Client: My target is an HTH luxR-type domain-containing protein from a Phycisphaerae bacterium, possibly just one domain of it: MDQSMPMFTDREWDGLAGSIPLSARQFDISRCLFRGLGDKQIAQELGISMSTVRTHMSRLFDKAGTQDRVGYILFLTNHFLDECRKQGCPHRQ

My starting binder is this nanobody: EVQLVESGGGLVQAGGSLRLSCVASGIDVSLNTLAWYRQPPGNERDWVATINPVRIGYADSVKGRFTVSRDNAKNTLYLQMNSLEPEDTATYYCWDYNSKIWGQGTLVTVSS

Computed backbone of the complex, before any changes:
């Protein structure tokens, strides 16, 4: 799996930030999750403790109505795809 | 067409209770991910609670005081608000994550 190929571009992340009411820290966590990072890697990336990462993730999953990382990734991806179908997909050449 | 209609807001004394309703049409409340948000005067909308078939979540500020629930037969989402504080004063909106539709809102004013 090529971890250098992000699912969403920075512009796409900005679009998501405009359409889902998440905090800046919650978007930081989301970016890390989409890179496949585990709790320790997220803590290192963001300069916070692992317990803080877990607290942020629990609140994020509560807000989104999702059970775990996979559910949350699917939630955000489905939101992106719904917007894409309404406004045009950025993967069109 | 999806519609969400909130009701049950009003003026209440601190320590009091209110139950808000959100009647839905064009969606199935039992299947969707639905949420309550609130907008205090002059502020942005804040998340309050989310419910779907697998999870119920609450903002830290309302845990233990507010309960979200639904009545599938009436296709209605509820927010039971107990131990109300002046800080809970806001317009309360229901939101459907699937259709991305907001209701019109219902005003809750908590006086001290």
């Amino acid at each position: 799996m090529d971890q250098s190929m992000p699912m969403f571009t920075d512009r796409e992340w900005d679009g998501l930030a405009g359409s889902i009411p998440l905090s800046a820290r919650q978007f930081d966590i989301s970016r890390c999750l989409f890179r496949g990072l585990g709790d320790k890697q997220i803590a290192q990336e963001l300069g916070i403790s692992m317990s803080t990462v877990r607290t942020h993730m629990s609140r994020l999953f509560d807000k989104a109505g999702t059970q775990d990382r996979v559910g949350y990734i699917l939630f955000l991806t489905n939101h992106f795809l719904d917007e894409c179908r309404k406004q045009g997909c950025p993967h069109r050449q | 067409e999806v519609q969400l209609v909130e009701s049950g807001g009003g003026l209440v004394q601190a320590g009091g209770s209110l139950r808000l309703s959100c009647v839905a049409s064009g969606i199935d409340v039992s299947l969707n991910t639905l949420a309550w948000y609130r907008q205090p005067p002059g502020n942005e909308r804040d998340w309050v609670a989310t419910i779907n078939p697998v999870r119920i979540g609450y903002a830290d500020s309302v845990k233990g005081r507010f309960t979200v629930s639904r009545d599938n037969a009436k296709n209605t989402l509820y927010l039971q608000m107990n131990s109300l504080e002046p800080e809970d004063t806001a317009t309360y909106y229901c939101w459907d994550y699937n259709s991305k539709i907001w209701g019109q809102g219902t005003l809750v004013t908590v006086s001290s």

How does it sit?

Consultant: The structures and outcomes here are all computed predictions, with no binding measured. Numbering runs sequentially along each chain, without an antibody scheme.

The binder's CDR2 lies along a target loop. Asn52 hydrogen-bonds to the backbone of target Gly65, and Arg55 to that of Thr66. Thr50 and CDR3's Tyr97 both bond to the backbone of target Lys63, at a helix end. In the framework, Tyr37 meets target Pro21, and Trp47 rests against Asp62 and Lys63. Salt bridges join binder Arg55, Asp60 and Lys100 to target Asp62, Arg59 and Asp82, respectively.

Client: What consequence does changing lysine 100 to arginine have for binding?

Consultant: Essentially none is predicted, so the parent, our best design so far, stays. Arginine trades the salt bridge with target Asp82 for one with Glu83, touches Ser19 and hydrogen-bonds to His79. Either positive side chain seems to suit this acidic patch.

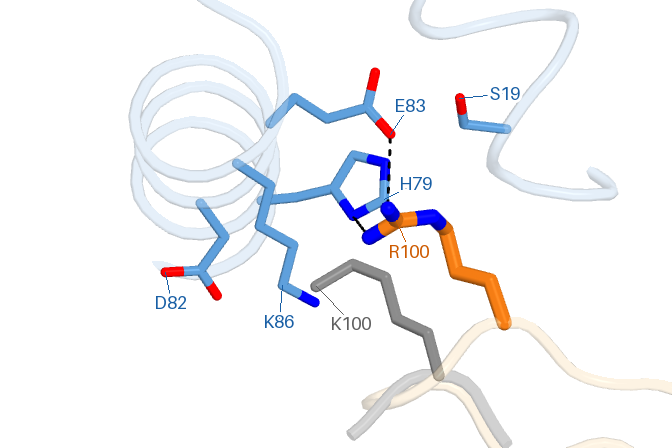
Lysine 100 to arginine beside target Ser19, His79, Asp82, Glu83 and Lys86, with the old side chain gray, the new orange and the target blue. Dashes in these pictures mark polar contacts in a single prediction; the discussion ignores those that don't recur across predictions.

Client: How does the arginine 55 to lysine mutant compare with the parent?

Consultant: It outperforms the parent in the prediction and takes its place. Lysine keeps the salt bridge to target Asp62, the backbone bond to Thr66 and the contact with Gly65, while nestling against Asp62 as well. Its slimmer tip may fit better here.

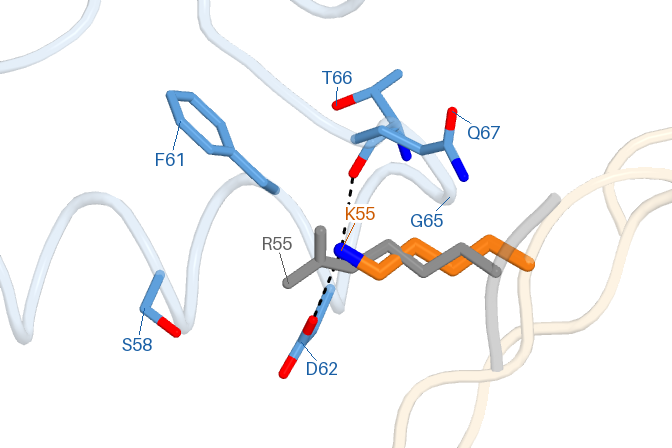
Arginine 55 to lysine, with target Asp62, Gly65, Thr66 and Gln67.

Client: How would glycine 57 to glutamate change the interaction?

Consultant: It is expected to weaken it greatly. This CDR2 glycine only grazes target Asp62, and the mutant has no reliable placement on the target. Added bulk or repulsion from Asp62 could be responsible.

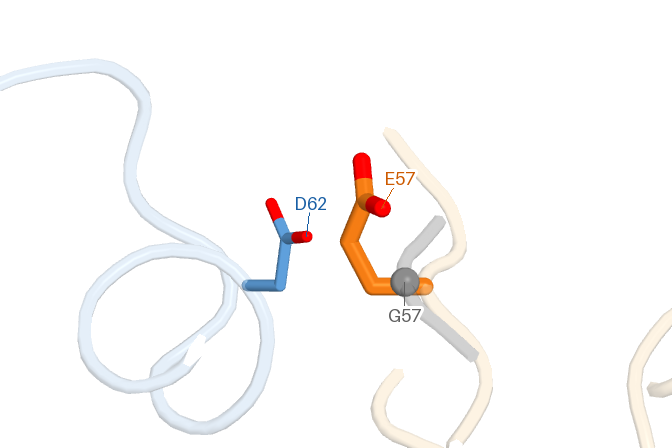
Glycine 57 to glutamate, near target Asp62.

Client: Take asparagine 32 to histidine, asparagine 52 to serine and valine 54 to glutamate together. Is that a stronger binder or a weaker one?

Consultant: A stronger one, as modelled, and it becomes the parent. Position 32 in CDR1 makes no lasting target contact either way. Ser52 preserves asparagine's bond to the target's Gly65 backbone. Where the parent's Val54 only brushes the target loop, Glu54 bonds through its own backbone to Gln67. Binder Tyr97 also gains contact with target Pro21. No single change can take the credit.

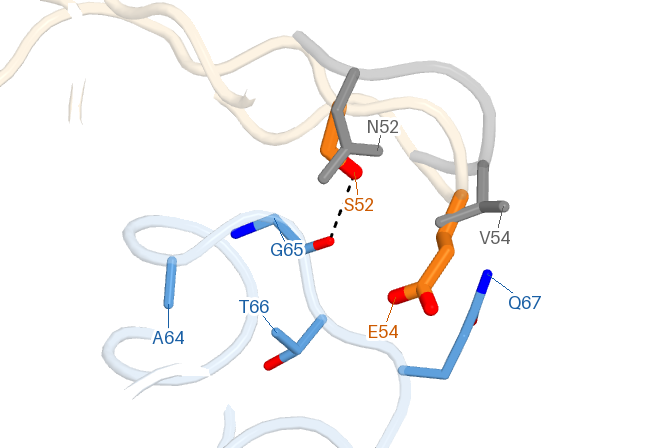
Valine 54 to glutamate and asparagine 52 to serine, along target Ala64 to Gln67.

Client: What's the likely effect of lysine 100 to phenylalanine?

Consultant: A large predicted loss in binding. In this parent, lysine touches target Ser19 and His79 and pairs with Glu83. The ring lies against His79, Asp82 and Lys86 but cannot form a salt bridge. Binder Tyr37 also loses its bond to target Pro21, and Tyr97 its contact with Pro21 and bond to His79. The charge may help hold this whole side in place.

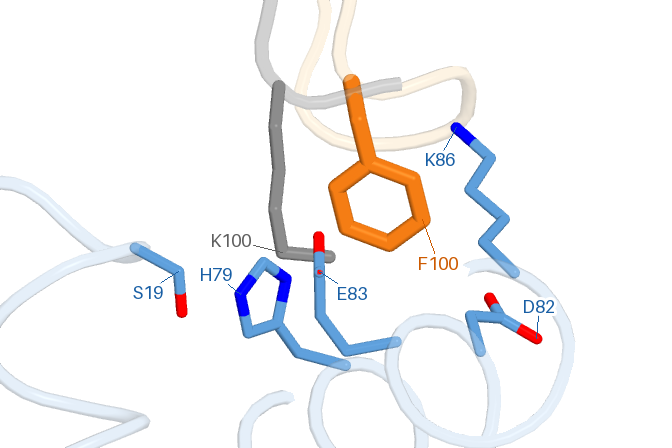
Lysine 100 to phenylalanine, among target Ser19, His79, Asp82, Glu83 and Lys86.

Client: Does glycine 57 to arginine damage the interface?

Consultant: Yes, predicted binding suffers badly, despite a new salt bridge to target Asp62. The binder's Glu54 and Tyr97 lose their backbone bonds to target Gln67 and His79, and Lys100 leaves Ser19. Since both charges fare poorly here, I infer that the site needs glycine's small size or flexibility.

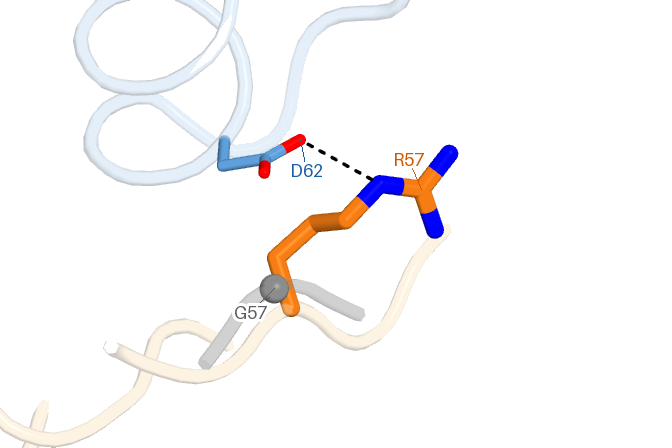
Glycine 57 to arginine, beside target Asp62.

Client: What follows from combining threonine 50 to serine, tryptophan 95 to aspartate and lysine 100 to leucine?

Consultant: Binding is predicted to become much weaker. Ser50 retains the bond to target Lys63, but Asp95 in CDR3 gives up tryptophan's contact with Pro21, and Leu100 touches Glu83 without a salt bridge. Binder Tyr97 gains target Ala64 but loses Pro21, and Tyr37 no longer bonds to that proline. Lost nonpolar cover and lost charge could both contribute.

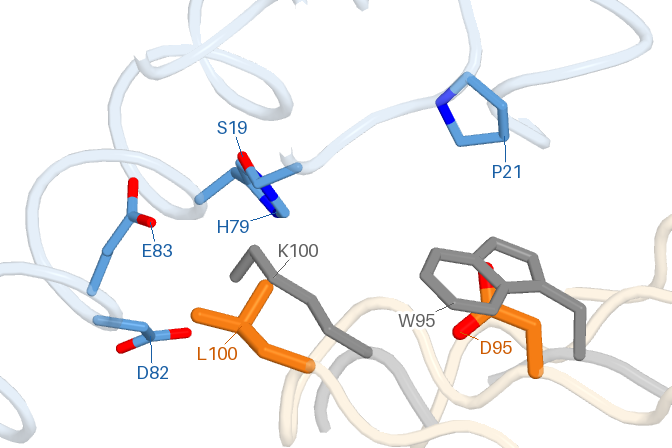
Lysine 100 to leucine and tryptophan 95 to aspartate, with target Ser19, Pro21, His79, Asp82 and Glu83.

Client: How does a mutant with lysine 55 to phenylalanine, serine 99 to proline and lysine 100 to leucine measure up?

Consultant: It falls far short of the parent in the prediction, with no trustworthy binding arrangement. The charges that pair with target Asp62 and Glu83 are both gone. Ser99 hardly reaches target Lys86, but proline could reshape CDR3. These effects can't be separated.

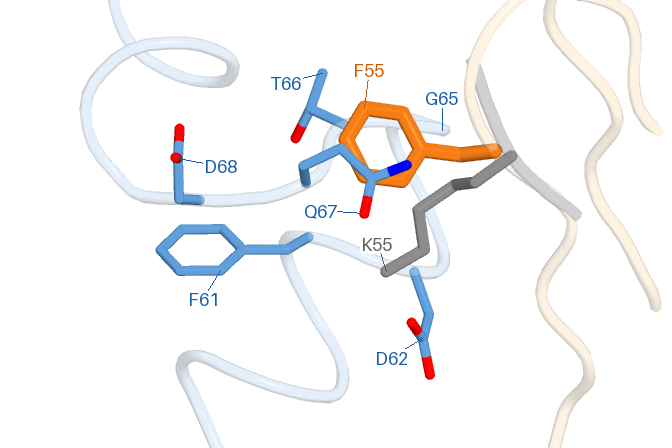
Lysine 55 to phenylalanine, laid onto the parent's pose, with target Phe61, Asp62 and Gly65 to Asp68.

Client: What would tyrosine 97 to tryptophan do to the interaction?

Consultant: It is predicted to strengthen it, and this mutant becomes the parent. Tryptophan keeps tyrosine's contacts with target Ile20, Pro21 and Phe75 and the bond to the Lys63 backbone. It also lies against Leu22 and Lys63, though the backbone bond to His79 goes. Binder Glu54 settles against target Gln67, and Lys100 against Ile20. The larger ring probably fills this nonpolar patch better while still donating a hydrogen bond.

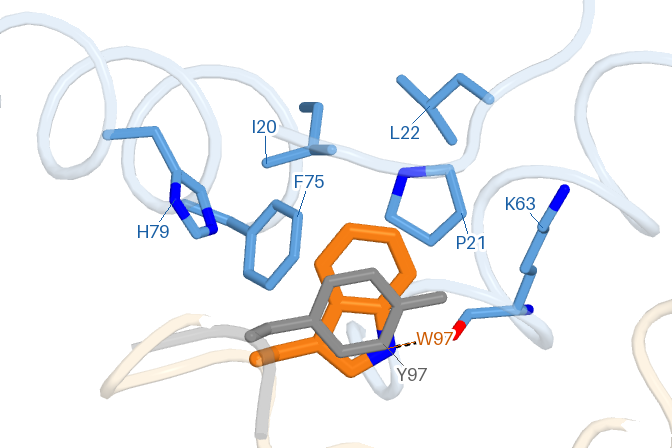
Tyrosine 97 to tryptophan, among target Ile20, Pro21, Leu22, Lys63, Phe75 and His79.

Client: Does serine 52 to glycine make a stronger binder or a weaker one?

Consultant: A weaker one, by the prediction. Serine touches target Gly65 and bonds to its backbone, whereas glycine makes no lasting contact. Binder Glu54 also loses its bond to target Gln67, suggesting that a small polar side chain steadies this stretch of CDR2.

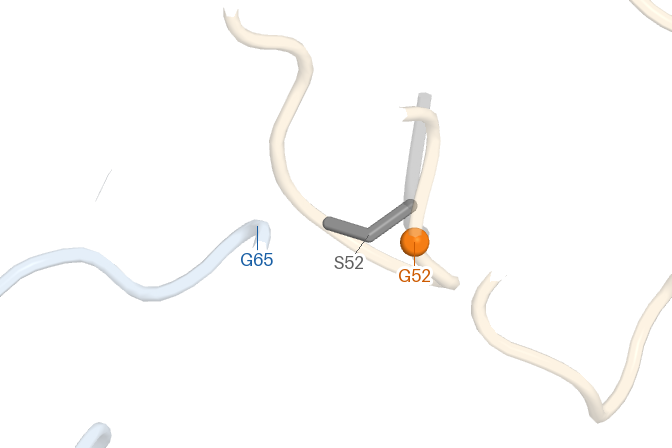
Serine 52 to glycine, next to target Gly65.

Client: What should I expect from threonine 33 to isoleucine, threonine 50 to arginine and tryptophan 97 to methionine together?

Consultant: A large loss in computed binding, with no dependable placement. The parent's Thr33 in CDR1 only skims target Ala64 and Gly65, but Thr50 and Trp97 both bond to the Lys63 backbone. Arginine may be too long there, and methionine lacks the ring and its hydrogen-bond donor. Any of the changes could contribute.

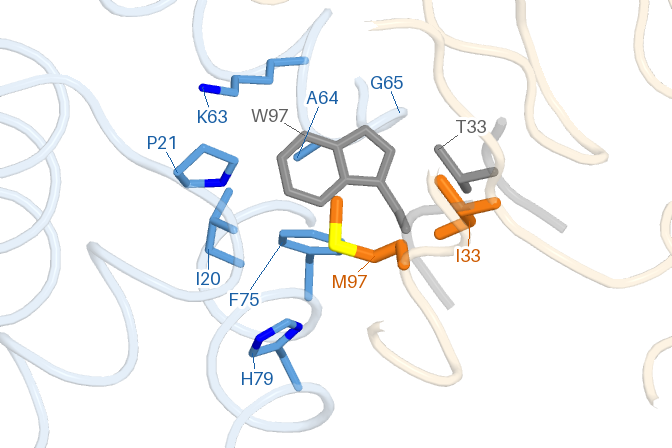
Tryptophan 97 to methionine and threonine 33 to isoleucine, with target Ile20, Pro21, Lys63 to Gly65, Phe75 and His79.

Client: Is the interface harmed by threonine 33 to isoleucine with serine 52 to tyrosine and glycine 57 to aspartate?

Consultant: Yes, predicted binding drops sharply, and the mutant's position is uncertain. Each change adds bulk near the target's Asp62 to Gly65 stretch. Tyrosine may not fit where serine bonds to Gly65, and aspartate brings like charge near Asp62, but neither is tested alone.

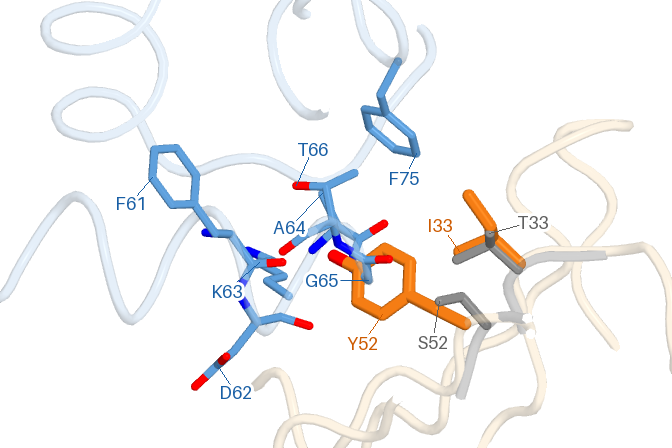
Serine 52 to tyrosine and threonine 33 to isoleucine, laid onto the parent's pose, with target Phe61 to Thr66 and Phe75.

Client: What happens to binding with threonine 33 to valine, tryptophan 95 to isoleucine and lysine 100 to arginine?

Consultant: It becomes far weaker in the prediction. Val33 reaches target Phe75, but Ile95 loses tryptophan's hold on Ile20 and Pro21. Arg100 pairs with Glu83 but no longer with Asp82. Binder Tyr37 and Trp97 lose their bonds to the target backbone, and Trp97 leaves Leu22. Arginine alone is neutral in the starting design, so I suspect the missing ring at 95, without proof.

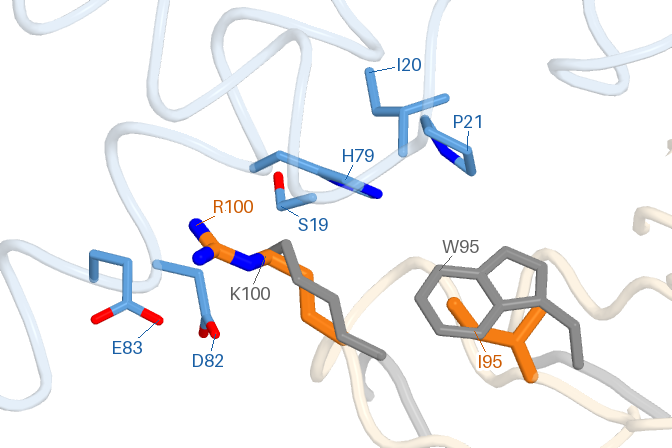
Lysine 100 to arginine and tryptophan 95 to isoleucine, with target Ser19 to Pro21, His79, Asp82 and Glu83.

Client: How does threonine 50 to methionine compare with the parent?

Consultant: Its predicted affinity falls far short. Methionine touches target Gly65 instead of Lys63 and has no hydroxyl for the backbone bond. Binder Ser52 comes away from Gly65, and Glu54 loses its bond to Gln67, so the longer side chain may displace CDR2.

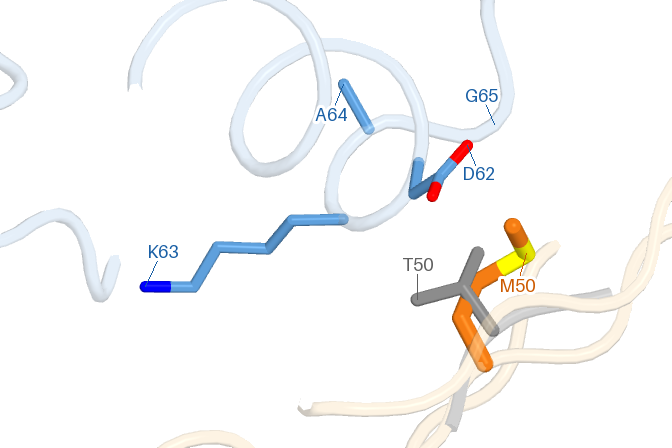
Threonine 50 to methionine, beside target Asp62 to Gly65.

Client: How would lysine 55 to leucine, tryptophan 97 to arginine and asparagine 98 to methionine alter the interaction?

Consultant: They are expected to weaken it severely, and no convincing complex emerges. Leucine cannot pair with target Asp62, and arginine brings charge to the nonpolar patch around Ile20 and Phe75. Asn98 scarcely meets target Asp82. The first two changes look the likelier causes, though that is inference.

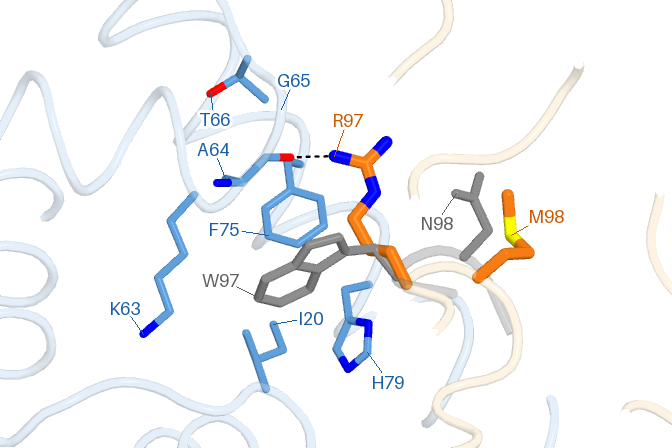
Tryptophan 97 to arginine and asparagine 98 to methionine, with target Ile20, Lys63 to Thr66, Phe75 and His79.

Client: Is the threonine 50 to isoleucine mutant stronger or weaker than the parent?

Consultant: Much weaker, as modelled. Isoleucine is branched like threonine, but it meets target Ala64 and Gly65 and drops the bond to Lys63. Binder Trp97 loses its own bond to Lys63, while Glu54 and Lys55 stop resting against Gln67. As with methionine, extra bulk and the missing hydroxyl are plausible reasons.

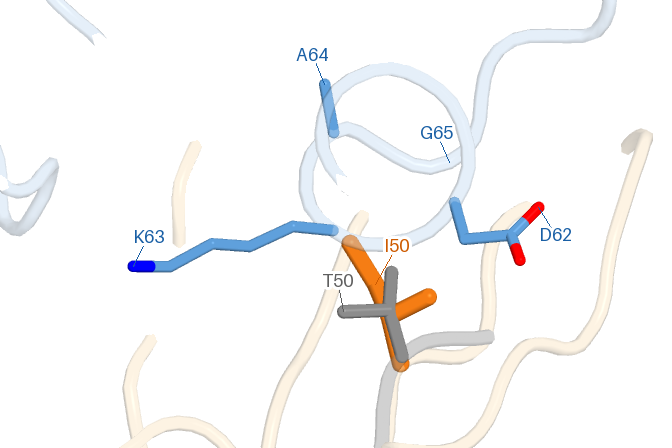
Threonine 50 to isoleucine, beside target Asp62 to Gly65.

Client: Which design comes out best overall?

Consultant: The one carrying His32, Ser52, Glu54, Lys55 and Trp97. It is predicted to bind far better than the start, with a confidently modelled interface. Its sequence is: EVQLVESGGGLVQAGGSLRLSCVASGIDVSLHTLAWYRQPPGNERDWVATISPEKIGYADSVKGRFTVSRDNAKNTLYLQMNSLEPEDTATYYCWDWNSKIWGQGTLVTVSS

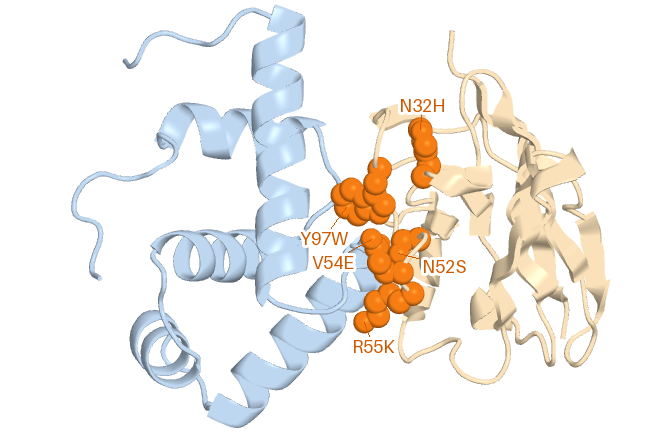
The final complex, with the target pale blue, the binder pale orange and the side chains that differ from the start as orange spheres.

Client: So what does this target want from a binder?

Consultant: The predictions favor aromatic cover for the target's nonpolar patch. Binder Trp97 spans Ile20, Pro21, Leu22 and Phe75, while Trp95, Tyr37 and Trp102 gather around Pro21. Framework Trp47 and Asp60 meet the neighboring target helix, though neither is varied.

They also favor compact hydrogen-bonding side chains facing the target's exposed backbone: threonine at 50 for Lys63, and serine at 52 for Gly65. Target acids are best met by positive charges, with lysine at 55 for Asp62, and lysine or arginine at 100 for Asp82 and Glu83.

They argue against nonpolar bulk at 50, stripping the side chain from 52, replacing glycine 57 with a charged residue, or removing the charge at 100. Losing the rings at 95 or 97 also looks costly, though that evidence comes only from combined changes.